Editing a nanobody against bacterial holo-[acyl-carrier-protein] synthase

The target was bacterial holo-[acyl-carrier-protein] synthase: MEIGTDIIEISRIDYLRGKYPKFCSRIFTSREIAYCEQKKYPSQHYAARFAAKESILKALGKEDIGSIPFKDLEIINGPSGKPEVYFYGKARALIQKKGIKEIKVSLSHSKNYAIAIAQIW

The starting nanobody, numbered sequentially rather than by an antibody scheme, was: QVQLQESGGGLVQAGGSLRLSCTYSGQTSSILALGWFRQAPGKERETVATISYFGDDTQYADAVKGRFTISRDNAKDTVYLEMNSLKPEDTAVYYCASAVRYSRRGSKFNWGQGTQVTVSS

The two are predicted to dock like this:
């Protein structure tokens, strides 16, 4: 079992969304974008997912973390509201190669911060 | 401001096919993602399929994987939903939507007016 965690200022995500036209499309899947942009305050939801992706990459312990695009990781709430993780491309290949059976994440945010924890079995 | 117009809904027998179209216009340069959503009577609106504006990223709800295909034609400013092997459970009002890059204000998630799809048994 491996664990990763990350915390991020929501204002940093809000700044990047405003400054770089392709920021969201490079980091988040179209389904994540659709989810976040439906929310009253999208930046906190984006920030939580960003922290979740960082947490997953940290838990994987990959020396070459920069080679896996964040879009290869997707965090979507299931029917119960609980986050579920999906893997594509290079991330899917790595999950399969390492024989990873299960990955779970938990997300939270306050007024100014988003945090995530990832566990890998 | 992005405006969206759906077409192609109607009545079809179970096992049949339909193709929905949605034209988008206005300030389309700020679009991040496009999607199809549906709402059956008495139920919450749910995501059906999404597609990124800048690339090939598509995502599907589990209930429609393998049966529905989302696509986009940039030359025509149109997003499509090809629906095959339709079931009575697919009966709903289908909405096209756009997630738009926010500049200084809250979320800009734009909805079309919807098109009815009815699948008879």
């Amino acid at each position: 079992m491996e664990i990763g965690t990350d915390i991020i200022e929501i204002s940093r995500i809000d700044y990047l969304r405003g400054k770089y036209p392709k920021f969201c499309s490079r980091i988040f899947t179209s389904r994540e974008i659709a989810y976040c942009e439906q929310k009253k305050y999208p930046s906190q939801h984006y920030a939580a997912r960003f922290a979740a992706k960082e947490s997953i990459l940290k838990a994987l312990g990959k020396e070459d973390i920069g080679s896996i695009p964040f879009k290869d990781l997707e965090i979507i709430n299931g029917p119960s509201g609980k986050p579920e993780v999906y893997f594509y491309g290079k991330a899917r290949a790595l999950i399969q190669k390492k024989g990873i059976k299960e990955i779970k994440v938990s997300l939270s945010h306050s007024k100014n911060y988003a945090i995530a924890i990832a566990q890998i079995w | 401001q992005v405006q969206l117009q759906e077409s192609g809904g109607g009545l079809v027998q179970a096992g049949g096919s339909l193709r929905l179209s949605c034209t988008y216009s206005g300030q389309t340069s700020s679009i991040l993602a496009l999607g199809w959503f549906r709402q059956a009577p008495g139920k919450e609106r749910e995501t059906v399929a999404t597609i990124s504006y800048f690339g090939d990223d598509t995502q599907y709800a589990d209930a429609v994987k393998g049966r529905f295909t989302i696509s986009r034609d940039n030359a025509k400013d149109t997003v499509y939903l090809e629906m095959n092997s339709l079931k009575p459970e697919d009966t709903a009002v289908y909405y096209c939507a756009s997630a738009v890059r926010y500049s200084r204000r809250g979320s800009k998630f734009n909805w079309g007016q919807g098109t009815q799809v009815t699948v008879s048994s």

All structures and outcomes here were computed, and none came from a binding measurement.

Step 1 combined R101Y and F109H in the binder's CDR3, and predicted affinity decreased sharply. In the starting design, R101 lay against target P21, while F109 rested on the target helix at A34, E37 and Q38. The variant could not be placed reliably, so its contacts were unknown. A smaller, more polar histidine may have covered the helix poorly, but either edit could have caused the loss.

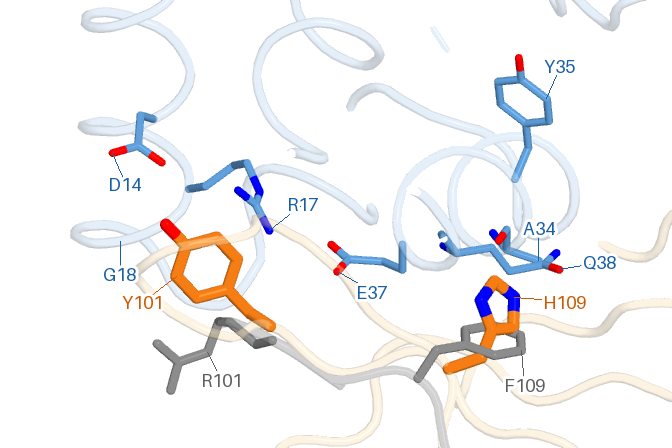
R101Y and F109H overlaid on the earlier pose near target R17, G18, A34, E37 and Q38, with old side chains gray, new ones orange and target residues blue. Each close-up shows one of several predicted models, with close polar atoms joined by dashes; only those that persist from model to model count as bonds in the text.

Step 2 tried V100I in CDR3, which left predicted affinity about the same. Valine and isoleucine both only grazed target E37, so the extra carbon apparently found nothing useful to touch. The starting design remained the running best.

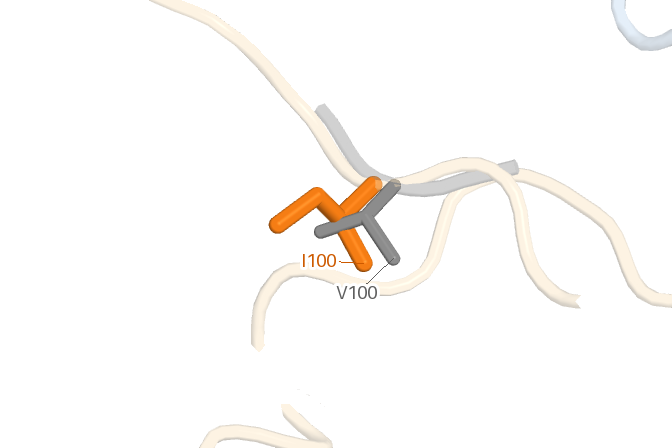
V100I, with no target residue close enough to be drawn.

Step 3, S107E in CDR3, came out far behind in the prediction. The serine had hydrogen-bonded to target E37, including its backbone, and sat against P42. No dependable pose emerged for the variant. A longer, negatively charged side chain beside E37 would plausibly bring both crowding and repulsion.

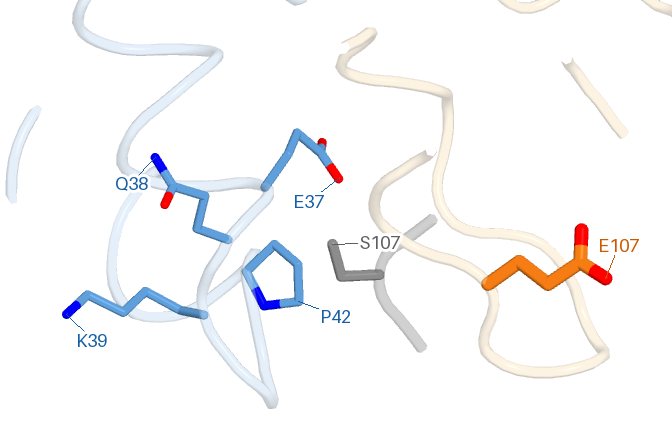
S107E overlaid on the earlier pose beside target E37, Q38, K39 and P42.

Step 4 made A33N in CDR1, and the variant was predicted to bind much more weakly. The alanine had nestled against target S30 and I33. With asparagine the binding arrangement was uncertain, perhaps because a polar amide did not fit a space suited to a methyl group.

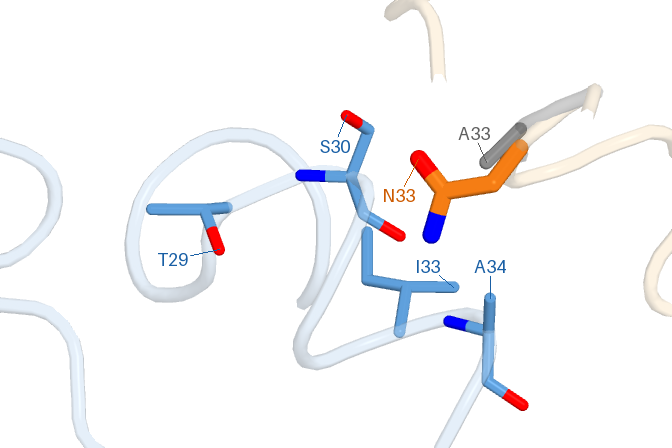
A33N overlaid on the earlier pose near target T29, S30, I33 and A34.

Step 5 paired T58Y in CDR2 with S107M in CDR3, and predicted affinity fell steeply. Binder T58 had only brushed target S30, whereas S107 had hydrogen-bonded to E37. Methionine lacks serine's hydroxyl, which may have mattered, but the variant had no trustworthy pose and the bulky tyrosine could also have been responsible.

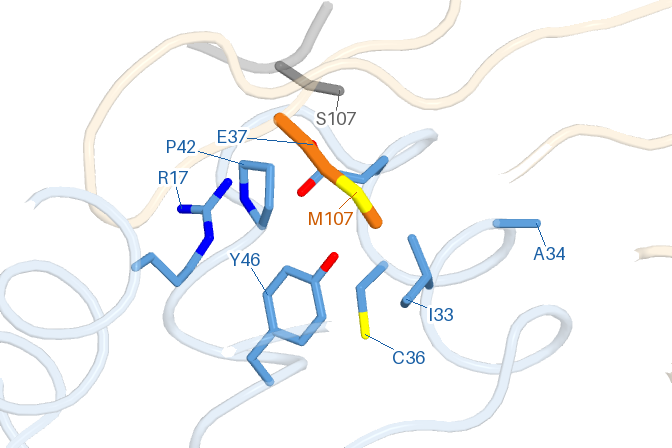
S107M overlaid on the earlier pose among target R17, I33, E37, P42 and Y46.

Step 6 introduced F54D in CDR2, and the design was predicted to bind more tightly. Phenylalanine had leaned on target K22 and S25, which the aspartate hardly reached. Nearby, however, binder D57 gained a salt bridge with target K71 and a hydrogen bond from its own backbone to S30. An acidic residue may have suited these lysine-bearing surroundings, or removing the ring may have let the loop settle. F54D was carried forward.

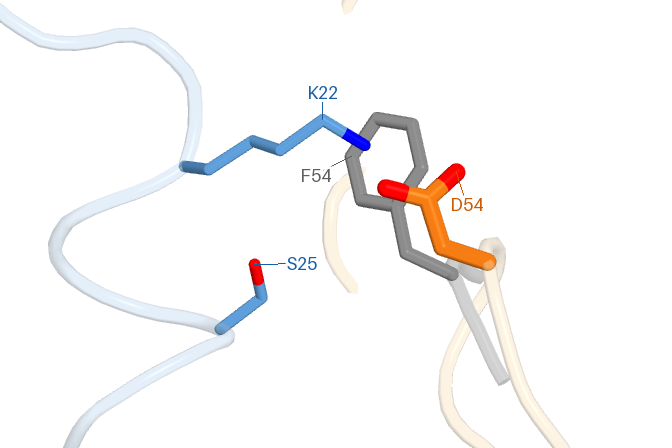
F54D beside target K22 and S25.

Step 7 put R101I into the new running best and came out far behind in the prediction. The arginine had contacted target P21, and the variant could not be positioned with confidence. A shorter, branched hydrocarbon presumably failed to replace arginine's reach or charge, although that contact alone hardly explained so large a loss.

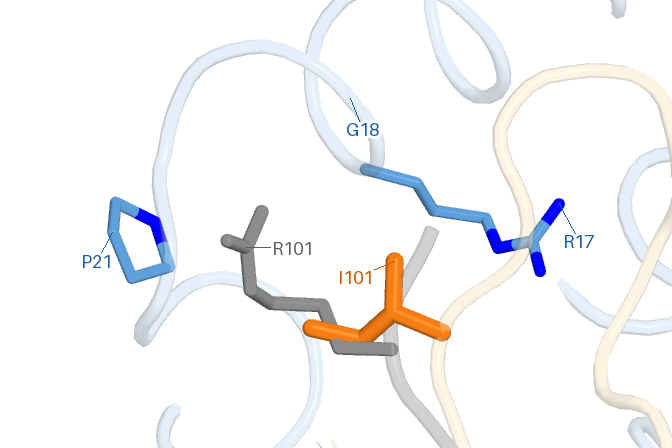
R101I overlaid on the earlier pose near target R17, G18 and P21.

With D57E in CDR2 at step 8, predicted affinity increased. Like the aspartate, glutamate lay against target T29, S30 and K71 and hydrogen-bonded to the side chain and backbone of S30. It lost the K71 salt bridge and the bond from its own backbone, while binder Q59 gained packing against target Y88. The longer side chain may have allowed a better fit nearby, but the contacts did not clearly account for the gain. D57E joined F54D in the running best.

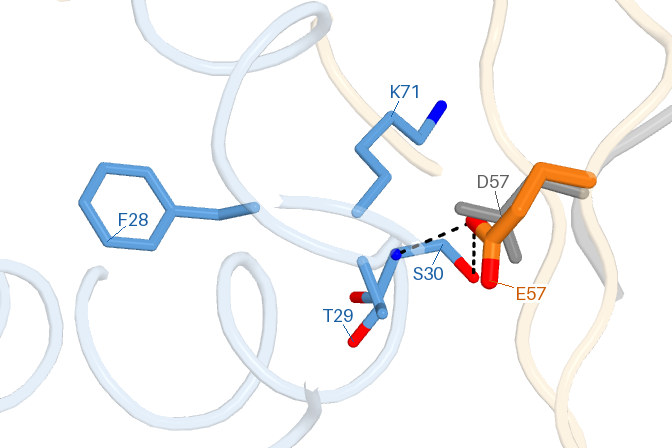
D57E with target F28, T29, S30 and K71.

Step 9 brought I51H and Q59L together in CDR2, and the pair was predicted to bind far more weakly. Binder I51 had made only glancing contact with target S30. Q59, in contrast, had touched T29, R31, E74 and Y88 and hydrogen-bonded to Y88. Leucine's side chain cannot form that bond, making it a likely contributor, though the variant's pose was unresolved and histidine might have disturbed the nanobody itself.

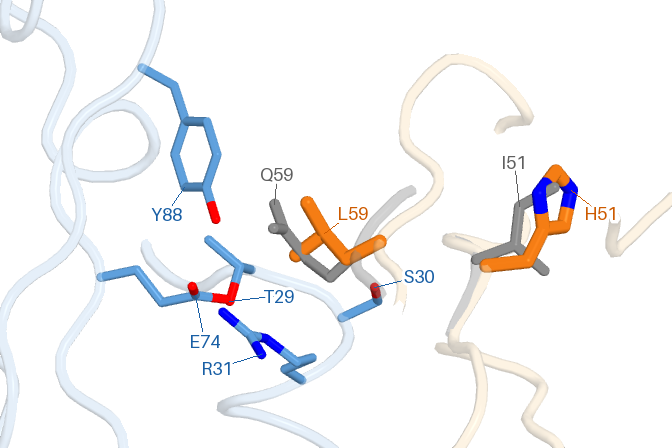
Q59L and I51H near target T29, S30, R31, E74 and Y88.

Step 10 tested Q59N alone, giving a large decrease in predicted affinity. Asparagine keeps the amide but is one carbon shorter than glutamine. No reliable complex was obtained, but the result suggested that reaching target Y88 and its neighbours took length as well as polarity.

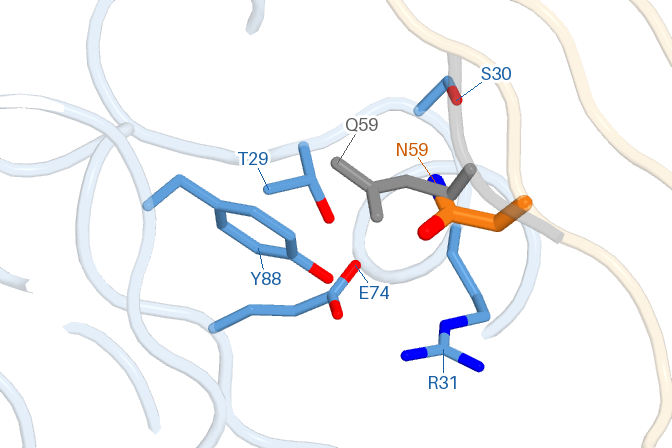
Q59N near target T29, S30, R31, E74 and Y88.

Step 11, Y102F with F109L in CDR3, finished far behind the running best in the prediction. Binder Y102 had rested against target R17, and phenylalanine met G18 instead. Leucine at 109 kept contact with target E37 and Q38 but lost A34. Reduced coverage of the helix was a plausible cause, as was the missing tyrosine hydroxyl, and the two could not be separated.

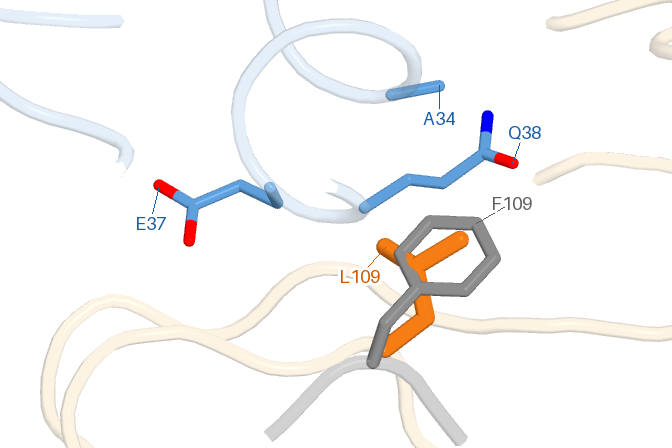
F109L against target A34, E37 and Q38.

Step 12 combined V100S and K108S in CDR3 and came out ahead in the prediction. Position 100 still only skimmed target E37. The lysine at 108 had made no consistent target contact, whereas its serine replacement hydrogen-bonded to E37. That bond offered a reasonable explanation, since a short hydroxyl side chain can engage a carboxylate with little loss of flexibility, but neither edit was tested alone. Both entered the running best.

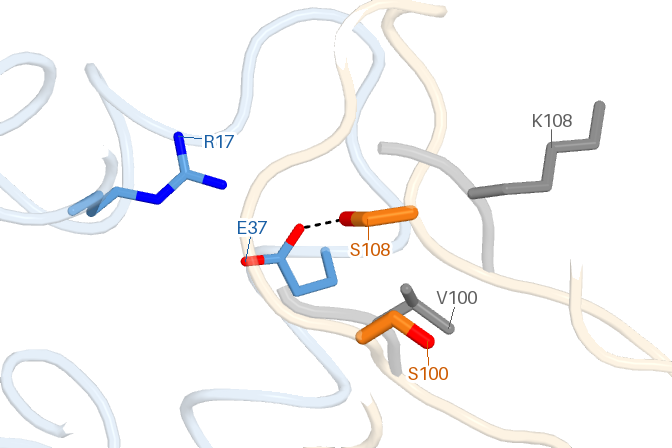
K108S and V100S with target R17 and E37.

Step 13 made T50L in CDR2, and predicted affinity decreased greatly. Threonine had fitted against target S30 and R31, hydrogen-bonding to S30 and to the backbone of R31. The leucine variant had no convincing pose, probably because it removed the hydroxyl and added bulk at a close polar contact.

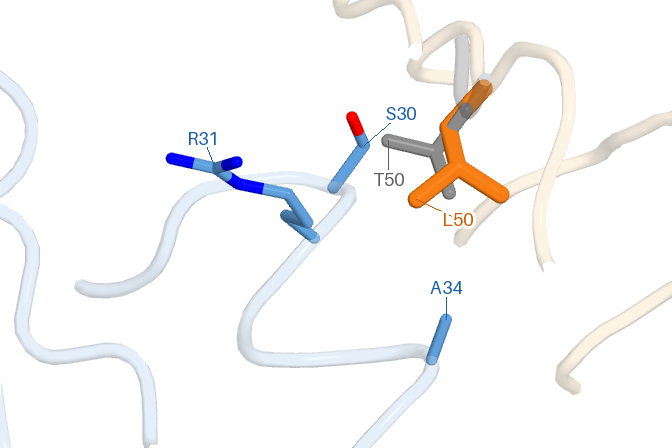
T50L beside target S30, R31 and A34.

Step 14 paired the reversal E57D with R104G in CDR3, and came out roughly level in the prediction. Aspartate recovered the salt bridge with target K71 and kept the bond to the S30 backbone, but gave up the bond to the S30 side chain and the packing against T29 and S30. Neither residue at binder position 104 engaged the target consistently. Glutamate's earlier advantage thus seemed to depend on the surrounding sequence. Neither edit was kept.

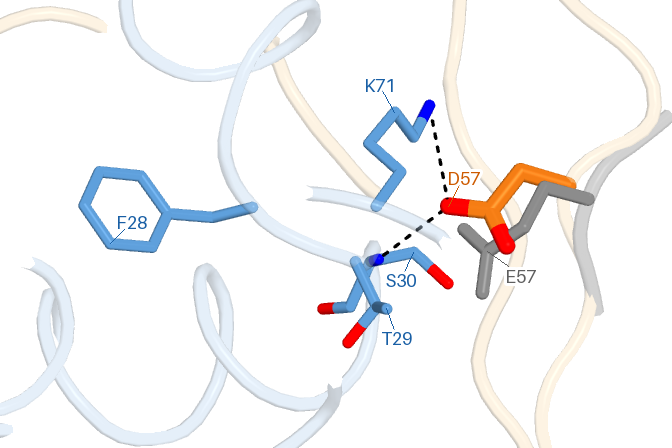
E57D with target F28, T29, S30 and K71.

Step 15 tried S52G in CDR2 alongside R104G, and predicted affinity was essentially unchanged. Serine and glycine at 52 both made marginal contact with target S30, and position 104 again had no lasting partner, so there was apparently little to lose. The running best stayed as it was.

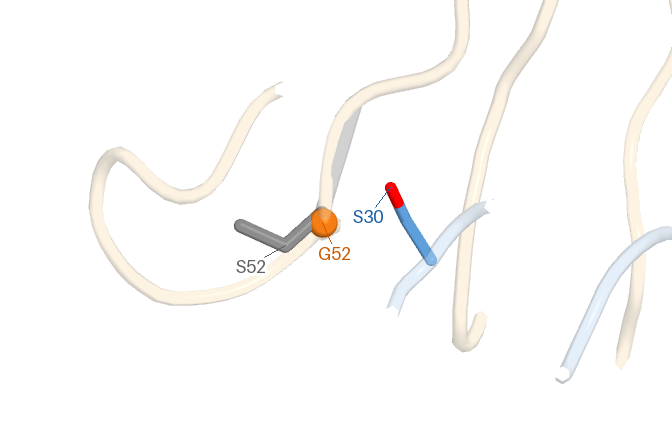
S52G beside target S30.

The best design overall came from step 12 and carried F54D, D57E, V100S and K108S. It was predicted to bind far more tightly than the start, with a confidently modelled interface.

Its sequence was: QVQLQESGGGLVQAGGSLRLSCTYSGQTSSILALGWFRQAPGKERETVATISYDGDETQYADAVKGRFTISRDNAKDTVYLEMNSLKPEDTAVYYCASASRYSRRGSSFNWGQGTQVTVSS

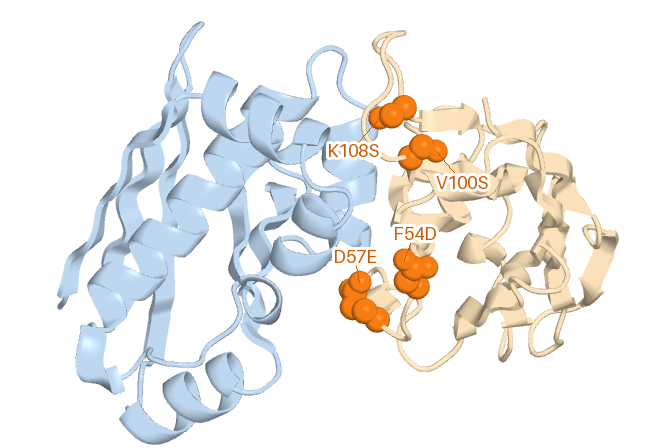
The whole final complex, with the target pale blue, the binder pale orange and the side chains that differ from the start as orange spheres.

Around target T29, S30, R31 and Y88, the predictions favored polar side chains of the appropriate length: threonine at binder position 50, an acid at 57 (glutamate in the best design) and glutamine at 59. The binder's Y60 backbone also bonded to R31, while L32 and a small alanine at 33 covered target I33. At 54, aspartate was preferred to phenylalanine despite touching the target less.

Around target E37, the predictions favored small residues beside aromatic ones. Binder A99 lay against E37, S108 hydrogen-bonded to it, F109 spanned A34, E37 and Q38, and W111 met Q38. Serine remained the safest choice at 107, although it was no longer a main contact in the final complex. Binder R101 and Y102 covered target P21 and the D14, R17 and G18 patch, respectively. The evidence for the choices at 102, 108 and 109 came only from paired edits.

The edits to avoid, according to the predictions, were a larger polar residue at 33, leucine at 50, a shorter amide at 59, isoleucine at 101 and an acid at 107. Fringe edits such as V100I, S52G and R104G made little predicted difference.